# Substitutions in a minibinder against a Kosmotoga thioesterase-like protein

The target is a fluoroacetyl-CoA-specific thioesterase-like domain-containing protein from Kosmotoga.

Target sequence: MKMKRIEEHQEIFVVDTNNPELRWEENPAGGALNLISSSGLMKLIHNCTYKIVEPLETPDTIFVVVESSIKHCSSAEIGVDVRIECEVTMTEKGTFSFKGKVFQEQRLVAVFSTVRQAVTLEYLGRKLSEET

Starting binder sequence: MRRVPVKSGSLEFRLAFAQAAVAAARKAKGWPDSFSVEAVDPDDPDSALRFRGAPEHIAAFLERNEGRFPDVVIDPDQ

Every structure and binding effect described here is computed, not measured.

## Step 1: Methionine in place of Arg68

Consider methionine in place of the binder's Arg68, which is predicted to leave binding alone. The loop arginine forms a salt bridge with target Glu11 and a hydrogen bond to the Lys51 backbone. Methionine trades these for packing against target Ile52 and Pro55, apparently an even exchange. The starting design remains the parent.

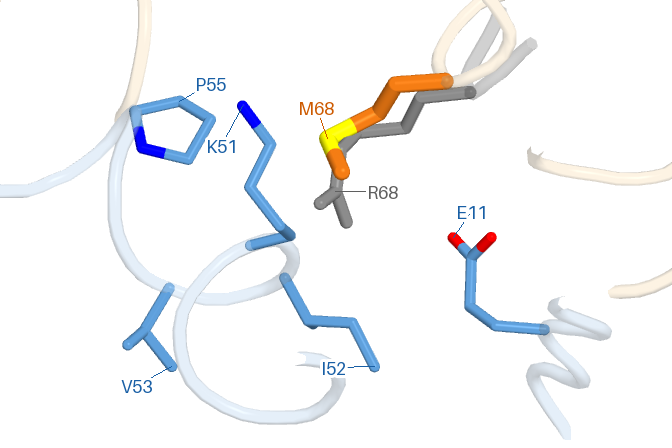
Methionine (orange) in place of binder Arg68 (gray), with target residues including Glu11, Lys51, Ile52 and Pro55 in blue. In every panel, a dashed line is a polar contact in that particular model; some don't hold up in repeat predictions, and the text doesn't count them.

## Step 2: Glutamate in place of Ala16, methionine in place of Ala28

Honestly, the mutant with glutamate in place of Ala16 and methionine in place of Ala28 looks like an improvement in the predictions. Both sit on the binder's first helix. Ala16 only grazes target Met90, whereas glutamate packs against it and pairs with target Lys4. Methionine keeps alanine's contact with target Pro59 and adds Thr58. Either longer side chain could be responsible, and both enter the new parent.

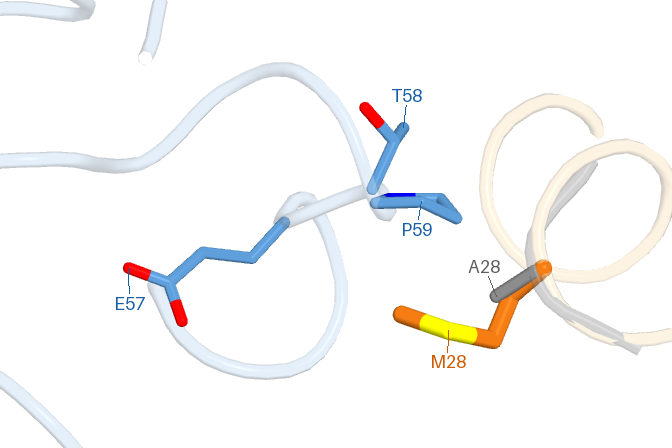
Methionine in place of binder Ala28, beside target Glu57, Thr58 and Pro59.

## Step 3: Glutamate in place of Met28

Substituting glutamate for Met28 reduces predicted affinity for the target. Glutamate still touches target Pro59 but loses Thr58. A carboxylate is probably a poor replacement for a nonpolar tip on a loop that also carries the acidic Glu57 and Asp60. Met28 stays.

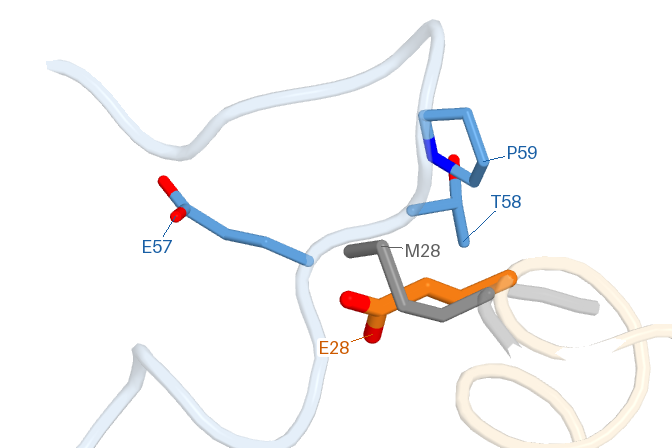
Glutamate in place of binder Met28, beside target Glu57, Thr58 and Pro59.

## Step 4: Lysine in place of Arg2

Consider lysine in place of Arg2, which leaves modelled binding about where it was. This residue of the binder's first strand keeps its backbone hydrogen bond with target Val14, though it stops packing there, and binder Ser10 loses touch with target Glu7. The main chain seems to do the important work. The parent is unchanged.

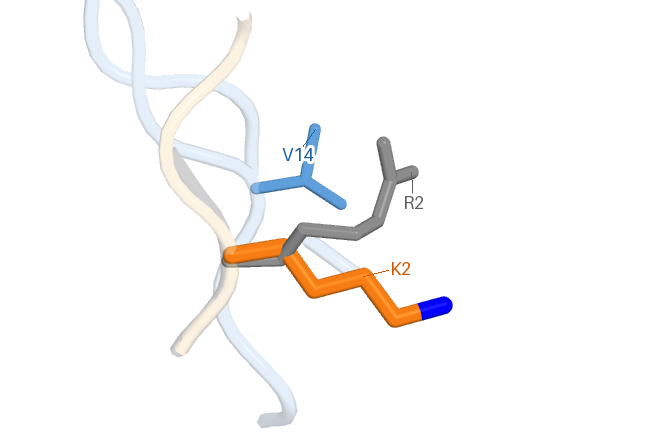
Lysine in place of binder Arg2, next to target Val14.

## Step 5: Serine in place of Val6, leucine in place of Glu16

Honestly, with serine in place of Val6 and leucine in place of Glu16, the prediction looks like a wash. Serine keeps valine's contact with target Ile12, adds packing on Gln10 and hydrogen-bonds to that residue's backbone. Leucine forfeits the salt bridge to target Lys4 and hardly reaches Met90. Gain and loss may cancel, or neither may matter much. Neither substitution is kept.

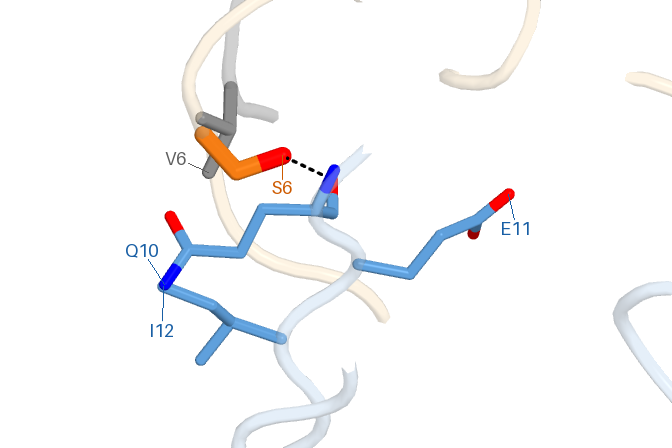
Serine in place of binder Val6, along target Gln10, Glu11 and Ile12.

## Step 6: Histidine in place of Arg64

Histidine in place of Arg64 lowers computed affinity. In the parent, this arginine on the second helix only brushes target Glu54 and Pro55, and histidine makes no lasting contact. Binder Arg68 also loses a hydrogen bond to the backbone of target Ile52, so the cost may be indirect. Arg64 stays.

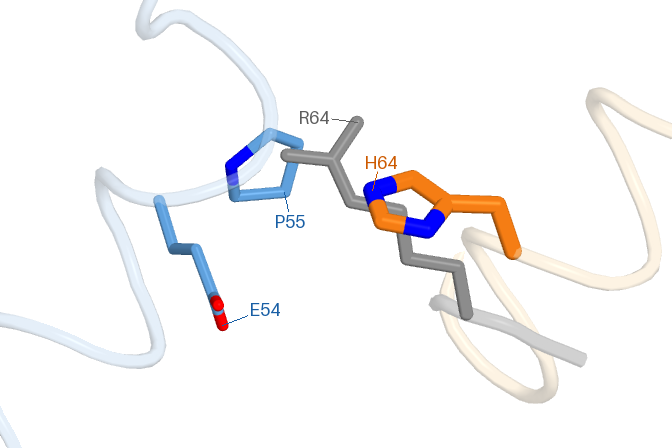
Histidine in place of binder Arg64, near target Glu54 and Pro55.

## Step 7: Valine in place of Ala24

Consider valine in place of Ala24, which is predicted to worsen binding. Alanine packs from the first helix against target Leu56, while the valine variant cannot be placed with confidence. My guess is that the helix lies too close to accept a branched side chain. Alanine is retained.

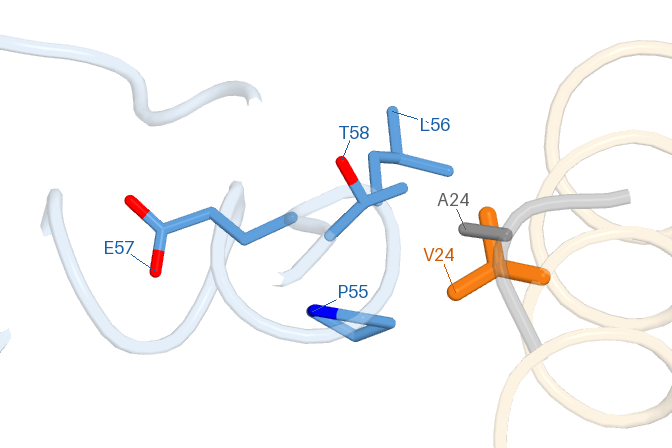
Valine in place of binder Ala24, facing the target from Pro55 to Thr58.

## Step 8: Glutamate in place of Phe13, valine in place of Ala24

Honestly, the mutant with glutamate in place of Phe13 and valine in place of Ala24 looks like a long step backward in the modelling. No reliable pose emerges. The parent's Phe13 lies against target Ile6, His9, Val88 and Met90, a mostly nonpolar patch where burying a charge should be costly. Valine alone did less harm, which suggests that glutamate adds to the damage. Both are discarded.

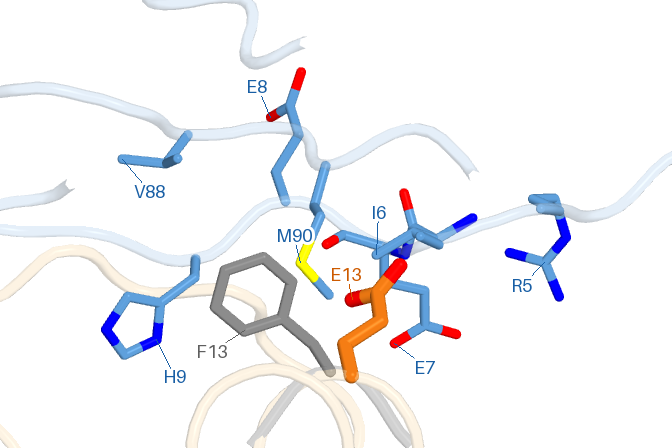
Glutamate in place of binder Phe13, laid onto the parent's pose near target Ile6, His9, Val88 and Met90.

## Step 9: Leucine in place of Ala21

Substituting leucine for Ala21 reduces predicted affinity. Alanine, on the first helix, makes only glancing contact with target Pro55 and Leu56. That might look like a gap to fill, but with leucine the binder's placement becomes uncertain, perhaps for lack of room. The parent stands.

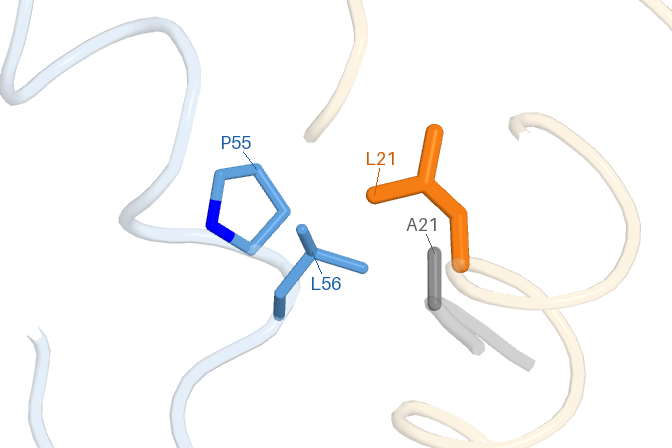
Leucine in place of binder Ala21, opposite target Pro55 and Leu56.

## Step 10: Lysine in place of Pro5

Consider lysine in place of Pro5, which is predicted to improve binding. Proline has no stable contact and lacks the amide hydrogen used in strand pairing. Lysine makes a backbone hydrogen bond with target Ile12 and packs against it.

The neighbors adjust: binder Arg3 and Val6 now pack on target Glu11, and Val4 on Val14, while Arg2, Val6 and Ser10 give up earlier packing. Better strand pairing is the likely benefit, perhaps more than the charge. This becomes the parent.

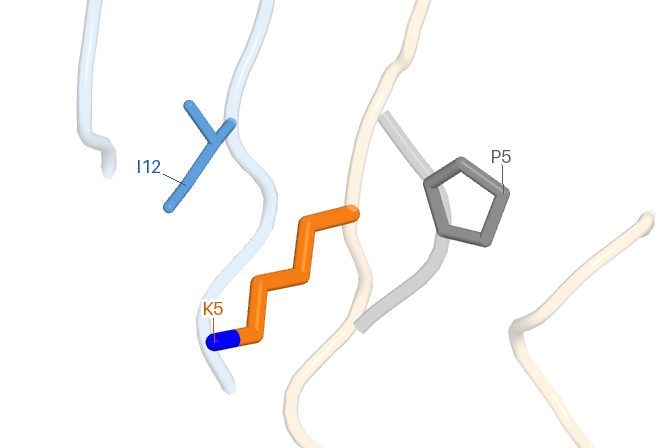
Lysine in place of binder Pro5, against target Ile12.

## Step 11: Lysine in place of both Val6 and Ser10

Honestly, the mutant with lysine in place of both Val6 and Ser10 looks like a major setback in the predictions. Lys6 packs on target Glu11 as valine did, and Lys10, in the following loop, reaches target Glu7 better than serine. However, binder Val4 and Lys5 stop packing on target Ile12, and binder Gly9 loses its hydrogen bond to target His9. The pair seems to unsettle the strand and is dropped.

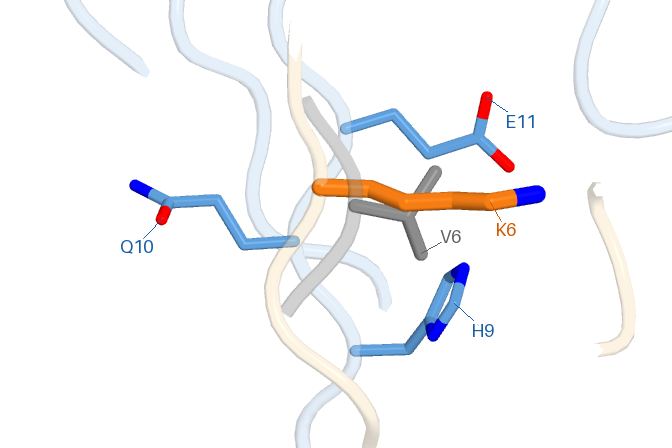
Lysine in place of binder Val6, beside target His9, Gln10 and Glu11.

## Step 12: Valine in place of Met1

Valine in place of Met1 lowers modelled affinity. The terminal methionine spans target Phe13 and Val15 on the strand and Asn47, Cys48 and Lys51 on the helix. Valine loses Asn47 and Cys48, presumably because it is too short. Met1 stays.

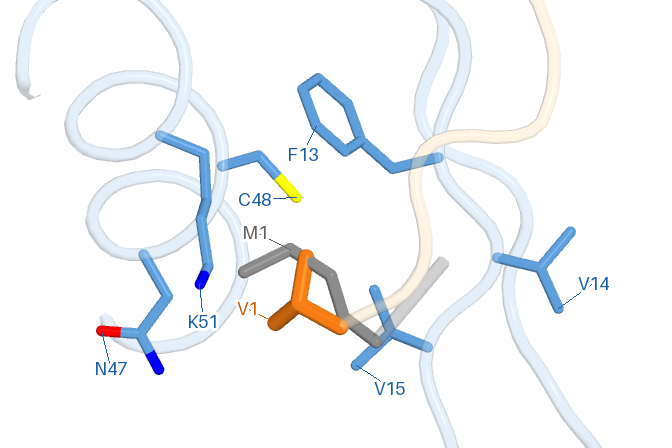
Valine in place of binder Met1, among target Phe13, Val15, Asn47, Cys48 and Lys51.

## Step 13: Isoleucine in place of Lys5, tyrosine in place of Ser10

Consider isoleucine in place of Lys5 with tyrosine in place of Ser10, which is predicted to worsen binding greatly. Isoleucine packs on target His9 and Glu11, abandoning lysine's hydrogen bond and packing with Ile12. Tyrosine reaches target Arg5, where serine only skimmed Glu7. Binder Val6 gains a backbone bond with target Gln10, but Val4 loses its packing on Ile12 and Val14. This looks like a shifted strand, though either substitution could cause it. Neither is kept.

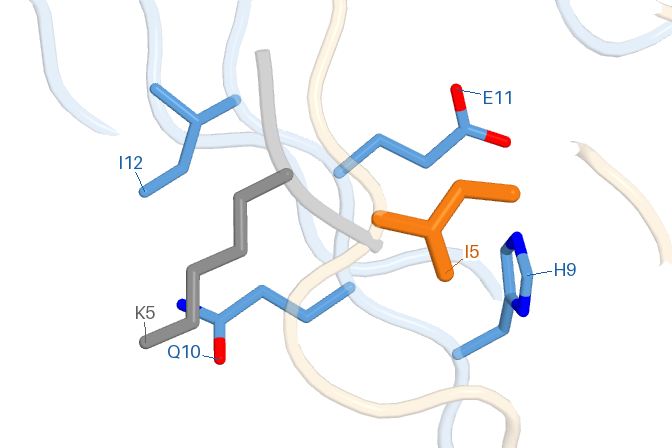
Isoleucine in place of binder Lys5, along the target strand from His9 to Ile12.

## Step 14: Asparagine in place of Phe17, lysine in place of Ala24

Honestly, with asparagine in place of Phe17 and lysine in place of Ala24, the prediction looks far poorer. The complex no longer settles into a trustworthy arrangement. In the parent both positions touch target Leu56, and Phe17 also meets Phe96. Losing the ring and introducing a long, charged side chain could each spoil this hydrophobic contact. The parent is unchanged.

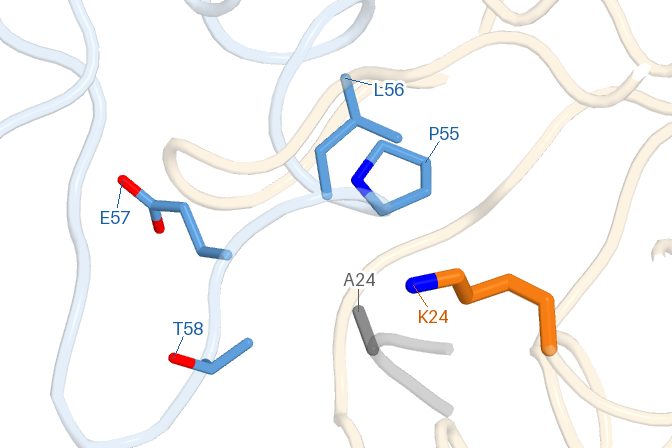
Lysine in place of binder Ala24, laid onto the parent's pose near target Pro55 to Thr58.

## Step 15: Proline in place of Lys5, serine in place of Lys7

Proline in place of Lys5, together with serine in place of Lys7, sharply reduces predicted affinity. The lysines make backbone hydrogen bonds with target Ile12 and Gln10, respectively, and neither replacement holds a contact. Binder Gly9 also lets go of target His9, and a salt bridge from binder Lys27 to target Asp60 evidently cannot compensate. This fits step 10, although serine's share is unknown. Both lysines stay.

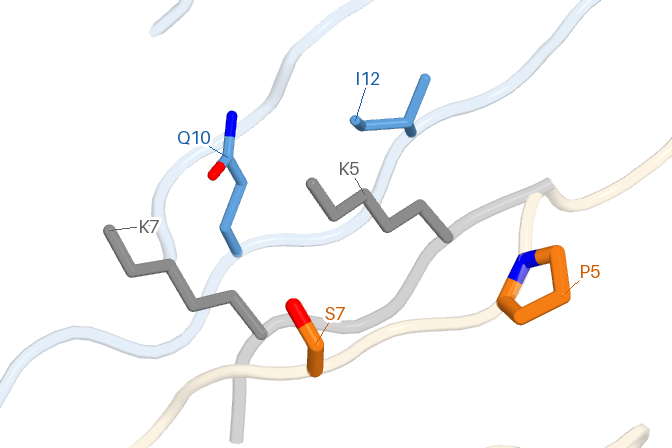
Proline in place of binder Lys5 and serine in place of Lys7, opposite target Ile12 and Gln10.

## Step 16: Lysine in place of Arg3

Consider lysine in place of Arg3, which is computed to improve binding. Both strand residues form a salt bridge with target Glu11 and pack on Glu11 and Phe13. Binder Arg2 regains its packing on target Val14, but the contacts hardly explain the gain. Lys3 enters the parent.

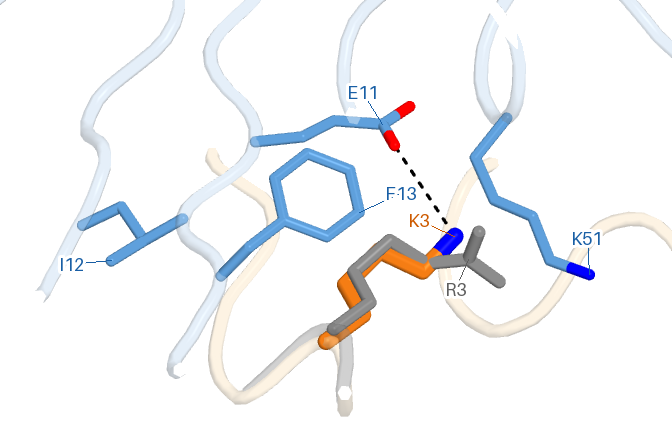
Lysine in place of binder Arg3, near target Glu11, Phe13 and Lys51.

## Step 17: Threonine in place of Glu12, methionine in place of Phe13

Honestly, the mutant with threonine in place of Glu12 and methionine in place of Phe13 looks much weaker in the predictions. Threonine loses glutamate's marginal contact with target Met90. Methionine keeps target His9 and Met90 but misses Val88 and Thr89, and binder Gly9 and Arg68 lose hydrogen bonds to the target. I suspect the missing ring, although the two changes are not separated. Both are rejected.

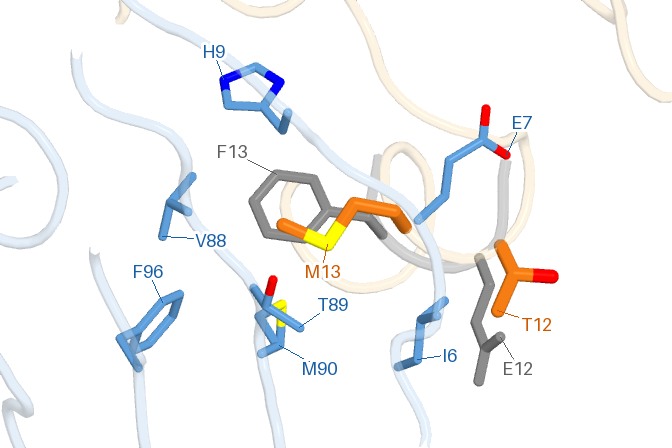
Methionine in place of binder Phe13 and threonine in place of Glu12, near target His9, Val88, Thr89 and Met90.

## Step 18: Tyrosine in place of Phe17

Substituting tyrosine for Phe17 reduces expected affinity. The ring still meets target Leu56 and Phe96, but packing on Ile52 gives way to a hydrogen bond with its backbone, and binder Arg68 stops packing on target Glu11. That bond may not repay the cost of burying a hydroxyl. Phe17 stays.

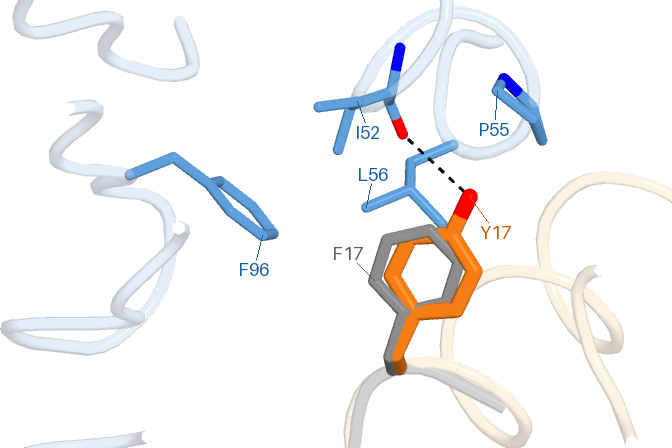
Tyrosine in place of binder Phe17, among target Ile52, Pro55, Leu56 and Phe96.

## Step 19: Valine in place of Met1, with Lys3 present

Consider valine in place of Met1 again, which this time is predicted to leave binding about the same. It loses target Asn47 and Cys48 as before, and binder Lys3 stops packing on target Glu11. The contacts do not explain the difference from step 12, so methionine's advantage seems modest or dependent on context. The parent is retained.

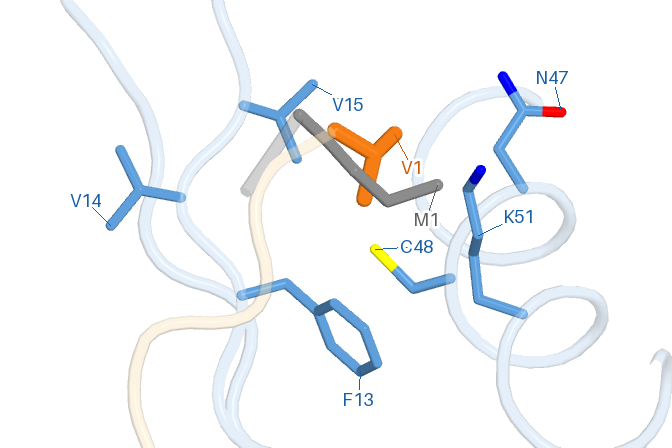
Valine in place of binder Met1 in the Lys3 parent, near target Phe13, Val15, Asn47, Cys48 and Lys51.

## The resulting design and what the target wants

The best design comes from step 16 and carries Lys3, Lys5, Glu16 and Met28. It is predicted to bind far better than the start, with a confidently modelled interface.

Final binder sequence: MRKVKVKSGSLEFRLEFAQAAVAAARKMKGWPDSFSVEAVDPDDPDSALRFRGAPEHIAAFLERNEGRFPDVVIDPDQ

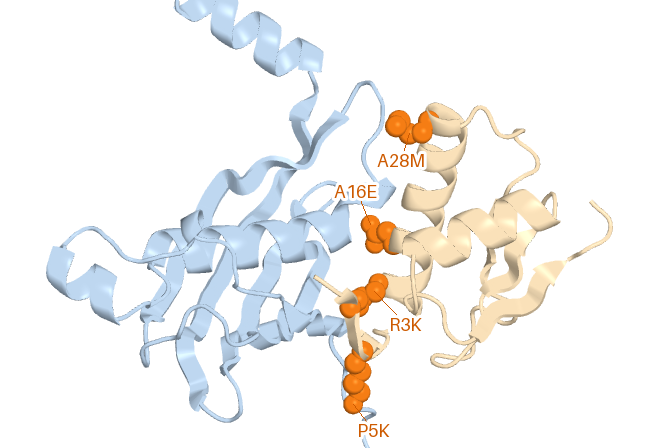
The final complex, with the target pale blue, the binder pale orange and side chains that differ from the start as orange spheres.

The predictions favor a binder strand that pairs with target Gln10, Ile12 and Val14 through the backbone of binder positions 2, 4, 5 and 7. Lysine is preferred to proline at position 5, and to arginine at position 3, opposite target Glu11. Methionine at position 1 reaches the target helix, though valine is sometimes tolerated.

On the first helix, they favor phenylalanine at position 13, against target His9, Val88 and Met90, and at position 17, against Ile52, Leu56 and Phe96. Positions 21 and 24, near target Leu56, do best as alanine. Glu16 and Met28 help as a pair, reaching target Met90 and the Thr58–Pro59 loop. Arginine is preferred to histidine at position 64, while position 68 accepts arginine or methionine.

The changes to avoid are those that disturb the strand pairing, add bulk at positions 21 or 24, bring polar groups into the phenylalanine sites or put an acid at position 28. A new hydrogen bond or salt bridge is no guarantee of better predicted binding when existing packing is lost with it.